# Fitting a nanobody to a charged helix

How does a protein grip a surface where charged and greasy side chains sit together? Nonpolar groups favor burial, but burying a charge costs it its water. This site, on metallo-beta-lactamase domain-containing protein 1, poses that problem along an arginine-rich helix and its neighboring strands and loops.

Target: MSLPRPPPPPPSRPVHTAPLGLSRIPGAPYAVEVLQEGYSRALPDGSTQADGSVTLLRGPRLTLVDTGGALGAGAAAGAAGSPGGAPGDISHVVCTHGHSDHAGNLNLFPGATLLVGFDLSQGEGLYLPHGLGSGAPYPIDPGHVEVLPTPGHTAAHTSVLVRGTALGTVLVAGDLFEREGDEGAWQALSEDPARQERSRRQALALADVVIPGHGPPFRVLRVGGAPSGAGSSQGQPVGGGDTSHP

Starting nanobody: QVQLQESGGGLVQAGGSLRLSCAASGRTDSIEAMGWFRQAPGKEREFVAAIFFIIGGTKYVDSVKGRFTISRDNSKNTVYLEMNSLKPEDTAVYYCGAIERFRGPAYYPESYDYWGQGTQVTVSS

Predicted structure:
Amino acid sequence: MSLPRPPPPPPSRPVHTAPLGLSRIPGAPYAVEVLQEGYSRALPDGSTQADGSVTLLRGPRLTLVDTGGALGAGAAAGAAGSPGGAPGDISHVVCTHGHSDHAGNLNLFPGATLLVGFDLSQGEGLYLPHGLGSGAPYPIDPGHVEVLPTPGHTAAHTSVLVRGTALGTVLVAGDLFEREGDEGAWQALSEDPARQERSRRQALALADVVIPGHGPPFRVLRVGGAPSGAGSSQGQPVGGGDTSHP
Amino acid sequence: QVQLQESGGGLVQAGGSLRLSCAASGRTDSIEAMGWFRQAPGKEREFVAAIFFIIGGTKYVDSVKGRFTISRDNSKNTVYLEMNSLKPEDTAVYYCGAIERFRGPAYYPESYDYWGQGTQVTVSS
């Protein structure tokens, strides 16, 4: 070892975020388009009005992530009927979990490969094997779009990762994140908060942009808030950082 | 508590392939990610790839995308780096690192709590 007394590790740095301010993220082969921004609003009588985000991944394997609530079909129906997005054109529908405000319009896409949490199926009730339960992603389009297990909000919760956008890696998170700044609030909605916290930390270490379940997209800021400016599809700095270990 | 054992390094011709392994032992149930870094002579240690243990995601430096694949065998607590289409510029000592609890991005070495001893990869032209 060239250093007989190693320096102390640097202090941990909190992960910072900022609003994205965009509902469309360009990219090739995939662009990400928020068709419906999710929300959650407390009402004066103590009830809550809410609906989930609906996100379209526009590219070779056209993918819809979450479908909203049953009584609010507009965004999902629009995806089914849009140019280049006709019902037969949607190849995959991913419901991040089976809650009513995320899976409410799944029936509009009977010809698609369907993921509802850890349930992978195709028409006529065919259920297919996958590795999500053991921590293995499901590749929708290898190298570009994959479904990740992100357990905690529900045991079989998933998120969808899109690589190579103009803003780097985008995570369509579902309720892994309720919204930017949901600290103190998300725990009460979680089936397993300890597990969800670990999923959240790993997601923030991986993604450059997060599309949450009930709020607008937000950016994940690195090393004092500066995003990678390299123009790469990943958006990461070139090369490794400084090392303090042999 | 966590010990990392690297293997699979060696000498290979340009265009060839190698597979590196990193086996984790000890209290491995707390590991959240493992990654590979490399250090060429006279250069700083640089990030190569990482894999996240709960969410299964991977991250790569741009210079190795499409050529290198990081993967994991959950039953053996072992992470692999499959290196294809090797170039002389890939010559370095490759280090395996592990993260118990994320404090920052996986591409910074300061995020890693444990390190292996390194394994030499030499790519001849």

Both chains are numbered sequentially, without antibody numbering conventions. Every structure and effect on binding here is computed, not measured. Each variant is built on and compared with the working design, the best so far.

## P105R

The binder's Pro105, in CDR3, rests on target Arg222. Would P105R hurt the predicted grip?

Result: No, it would improve it, and the mutation is kept. The pose shifts and Arg105 lies against target Arg13. That pairing of like charges does not explain the gain.

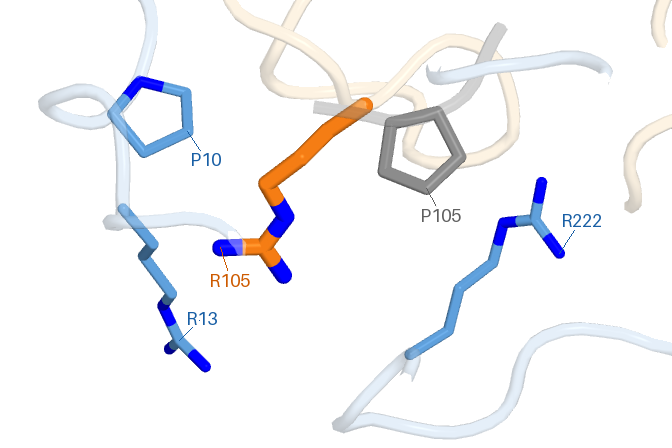
P105R with target Pro10, Arg13 and Arg222; old side chains are gray, new ones orange and target residues blue. In every panel, a dashed line is a polar contact in that particular model; the text follows the consensus of the predictions, so the two can differ.

## F102W/E110I

The binder's Phe102 covers target Arg201, Gln202 and Ala205, while Glu110 touches target Pro10. Gain, loss or no change from F102W/E110I?

Result: A large predicted loss. Trp102 covers the same residues but loses a backbone hydrogen bond to Arg201, and Ile110 makes no lasting contact. Either mutation could be responsible.

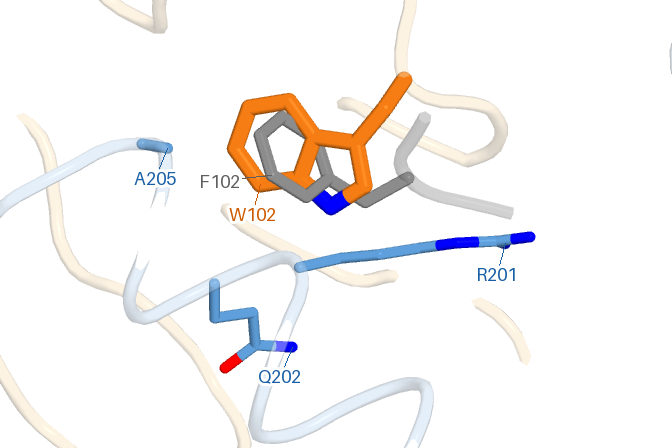
F102W with target Arg201, Gln202 and Ala205.

## G57A

In the binder's CDR2, Gly57 only grazes target Pro137 and Leu206. Is binding lost with G57A?

Result: No, the model predicts a gain, so Ala57 stays. Its methyl group meets target Leu148, probably burying nonpolar surface that glycine cannot reach.

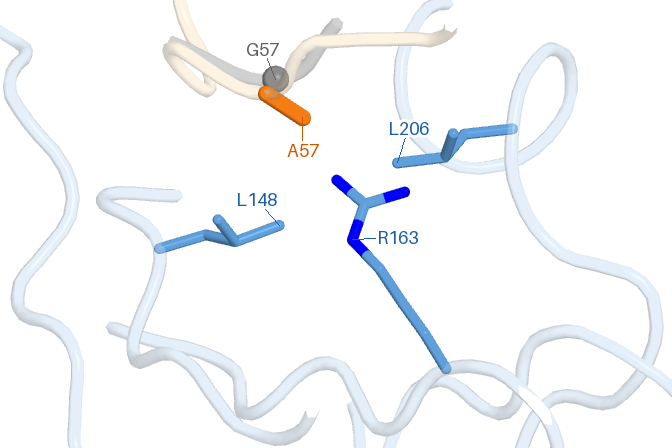
G57A with target Leu148, Arg163 and Leu206.

## R105K

The binder's Arg105 now touches target Ala205, forms a salt bridge with Asp208, and hydrogen-bonds to the backbones of Leu204, Ala207 and Val220. True or false: R105K binds less well?

Result: False; predicted binding is about equal, and Arg105 remains. Lysine gives up the Asp208 and Val220 links but keeps the rest, suggesting those two are dispensable.

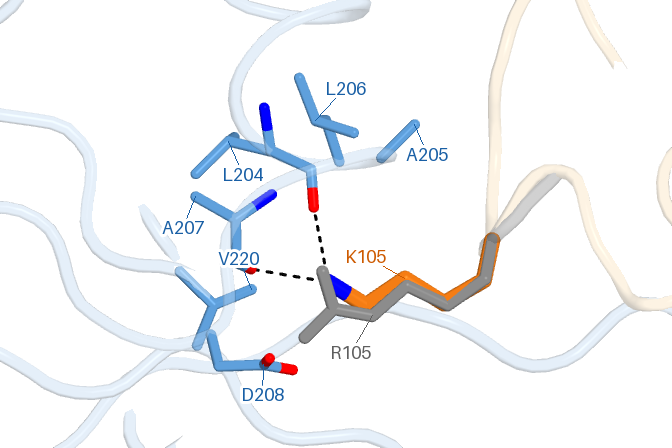
R105K with target Leu204, Ala207, Asp208 and Val220, the old binder laid onto the new pose.

## F53L/G56R/R103Y

The binder's Phe53 brushes target Gln202, Gly56 brushes Gly135 and Pro137, and Arg103 brushes Val223. Would F53L/G56R/R103Y hurt the grip?

Result: Yes, predicted binding weakens greatly. The model cannot place this variant reliably, so no contacts explain the loss.

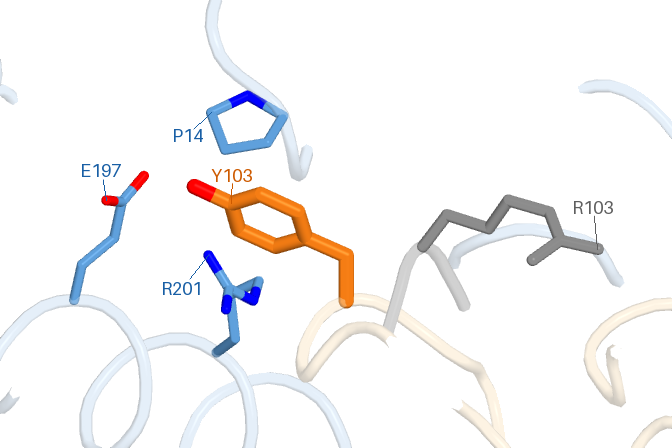
R103Y with target Pro14, Glu197 and Arg201, the variant laid onto the earlier pose.

## I54L/R101E

The binder's Ile54 lies against target Pro151, Arg198, Ser199 and Gln202, and Arg101 sits against target Arg201. Gain, loss or no change from I54L/R101E?

Result: A predicted gain, and both are carried forward. Leu54 reaches Arg195, while Glu101 still touches Arg201. Removing the repulsion between arginines plausibly helps, though neither mutation is tested alone.

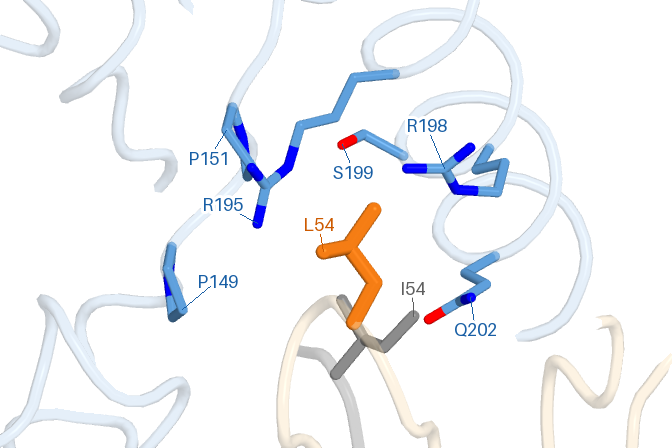
I54L with target Pro151, Arg195, Arg198, Ser199 and Gln202.

## I55L/A106M/Y107G

The binder's Ile55 contacts target Thr150, Ser199 and Gln202. Ala106 shares a backbone hydrogen bond with target Ala205, and Tyr107 skims Gln234 and Gly235. Is binding lost with I55L/A106M/Y107G?

Result: Yes, predicted binding declines. Leu55 adds contacts with Leu148 and Ala203, but Met106 and Gly107 hold nothing steadily. The lost backbone bond may outweigh the extra packing.

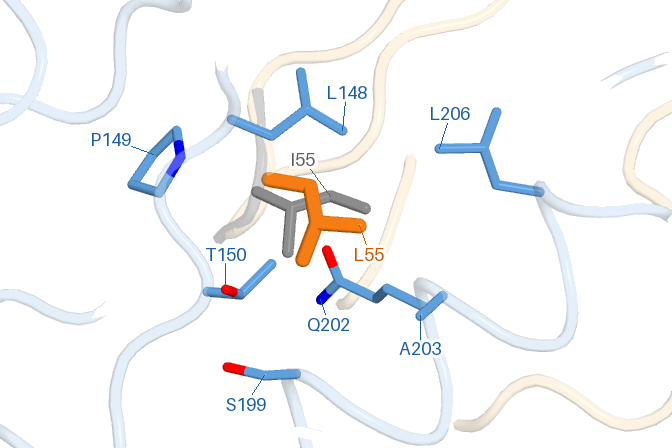
I55L with target Leu148, Thr150, Ser199, Gln202 and Ala203.

## F52L

The binder's Phe52 spans target Gln202, Ala205 and Leu206. True or false: F52L binds less well?

Result: True, far less well in the model. Leu52 merely grazes Gln202, and the binder's Glu32 and Leu54 lose their backbone hydrogen bonds to it. The broad ring apparently seats the binder on the helix.

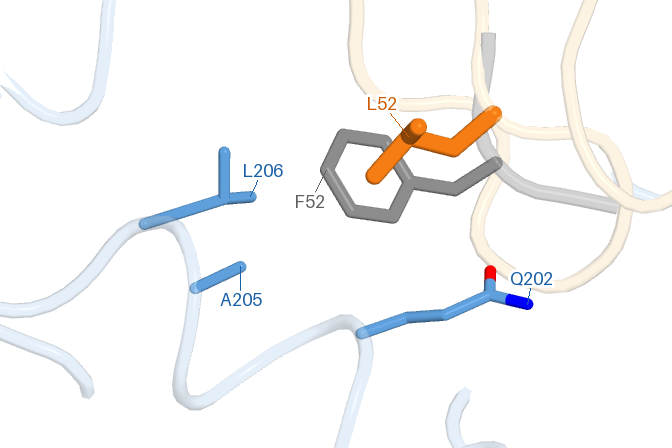
F52L with target Gln202, Ala205 and Leu206.

## F102E

The binder's Phe102 still covers target Arg201, Gln202 and Ala205. Would F102E hurt the grip?

Result: Yes, a large weakening is predicted. Glu102 forms a backbone hydrogen bond to Arg201 but no salt bridge, and the binder's Arg105 loses its links to Leu204, Ala207 and Asp208. This spot seems to need nonpolar cover despite the nearby charge.

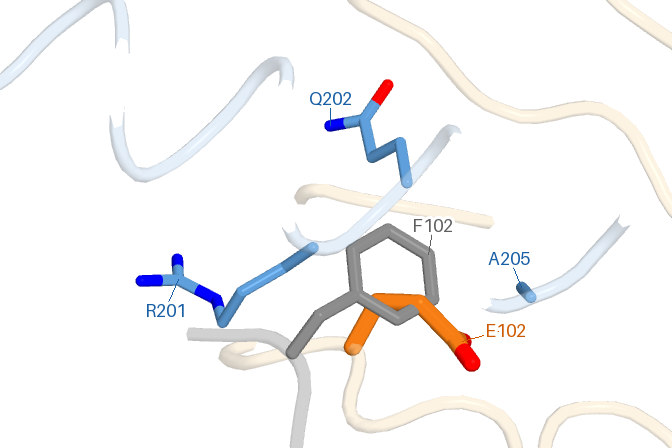
F102E with target Arg201, Gln202 and Ala205.

## Y107D

The binder's Tyr107 hardly reaches target Gln234 and Gly235. Gain, loss or no change from Y107D?

Result: Essentially no predicted change, so the working design stands. Asp107 forms a salt bridge with target Arg222, but the binder's positive Lys59 and Arg105 also come near that arginine, perhaps offsetting the benefit.

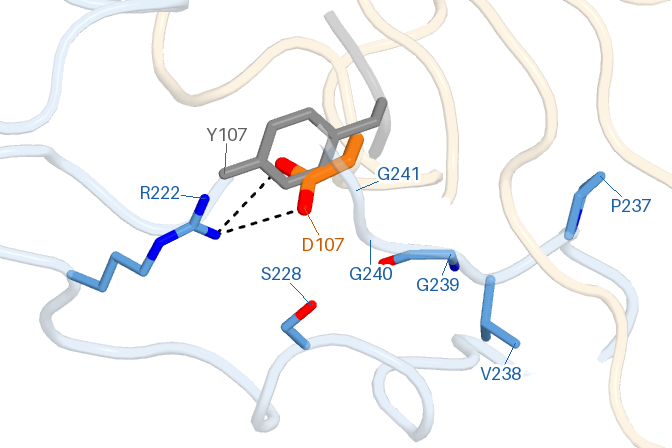
Y107D with target Arg222 and nearby residues including Ser228 and Pro237.

## F52I/Y108H

The binder's Phe52 rests on target Gln202, Ala205 and Leu206, and Tyr108 on Arg222 and Gln234. Is binding lost with F52I/Y108H?

Result: Yes, predicted binding falls sharply. Ile52 misses Ala205, and His108 finds no stable partner. The same Gln202 hydrogen bonds vanish as with F52L, implicating the missing ring, though His108 may contribute.

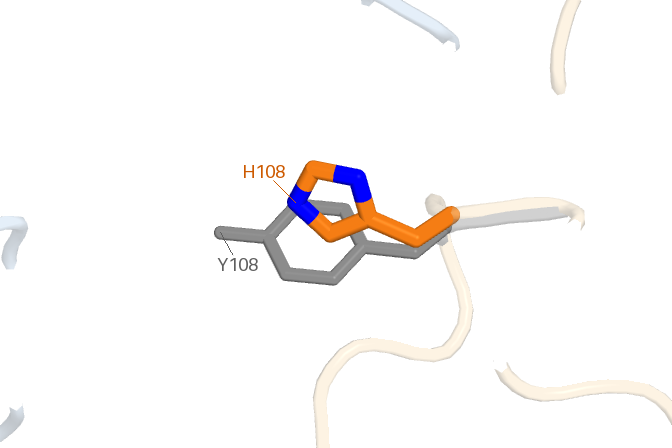
Y108H, the old binder laid onto the new pose, with no target residue close enough to draw.

## I99V/Y107D/Y108W

The binder's Ile99 has no lasting target contact, Tyr107 skims target Gln234 and Gly235, and Tyr108 touches Arg222 and Gln234. True or false: I99V/Y107D/Y108W binds less well?

Result: False; it is predicted to bind better and becomes the working design. Asp107 pairs with Arg222, Trp108 lies against Arg13 and Arg222, and Val99 stays off the target. Aromatic rings suit arginine's flat cation, but since Y107D alone changes little, we can infer only that the gain needs Trp108, Val99 or both.

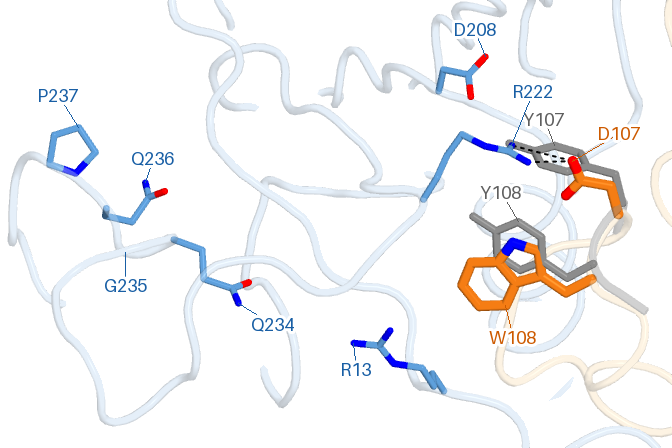
Y108W and Y107D with target Arg13, Asp208, Arg222 and Gln234.

## T58V

The binder's Thr58 makes a backbone hydrogen bond to target Arg163. Would T58V hurt the grip?

Result: No, predicted binding holds about steady, and Thr58 remains. Valine keeps the bond, so the hydroxyl appears unnecessary.

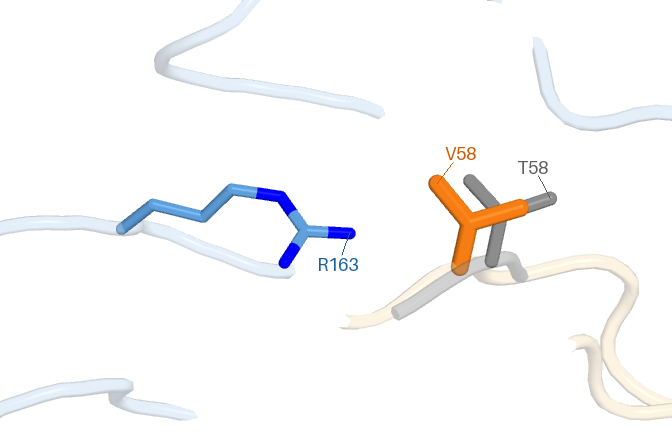
T58V with target Arg163.

## L54I/R103T/R105P

The binder's Leu54 touches target Pro151, Arg195, Arg198 and Ser199, and Arg103 brushes the Ser12–Val15 loop. Arg105 contacts target Val15, Leu204, Ala205, Ala207 and Asp208. Gain, loss or no change from L54I/R103T/R105P?

Result: Little predicted change, so none is adopted. Ile54 trades Arg195 and Ser199 for packing on Gln202, Thr103 sits clear, and Pro105 returns to Arg222. New backbone hydrogen bonds from the binder's Ser30 and Ile31 to Arg198 may compensate for losing Arg105's network.

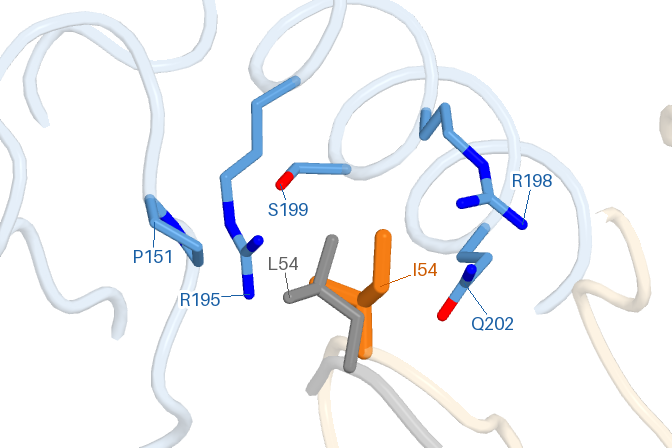
L54I with target Pro151, Arg195, Arg198, Ser199 and Gln202.

## What this target wants

The best design combines I54L/G57A/I99V/R101E/P105R/Y107D/Y108W. Its modelled interface is confident, and its predicted binding is far better than at the start.

Final nanobody: QVQLQESGGGLVQAGGSLRLSCAASGRTDSIEAMGWFRQAPGKEREFVAAIFFLIGATKYVDSVKGRFTISRDNSKNTVYLEMNSLKPEDTAVYYCGAVEEFRGRADWPESYDYWGQGTQVTVSS

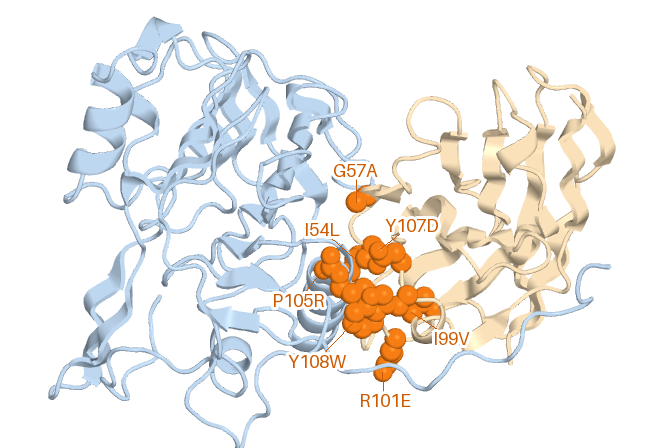
The final complex, with the target pale blue, the binder pale orange and mutated side chains as orange spheres.

The predictions favor phenylalanines at binder positions 52 and 102, covering the target helix around Gln202 and Ala205. Beside them belong aliphatic side chains at 54 and 55, alanine at 57 against target Leu148, and backbone hydrogen bonds to Gln202 and Ala205.

Around this core, the favored design sets Glu32 and Glu101 against target Arg201, and Asp107 and Trp108 against Arg222. Position 105 takes arginine or lysine, and even proline in one combination, while 58 accepts threonine or valine.

The models argue against shrinking Phe52, putting an acid at 102, or assuming that an added salt bridge alone strengthens binding.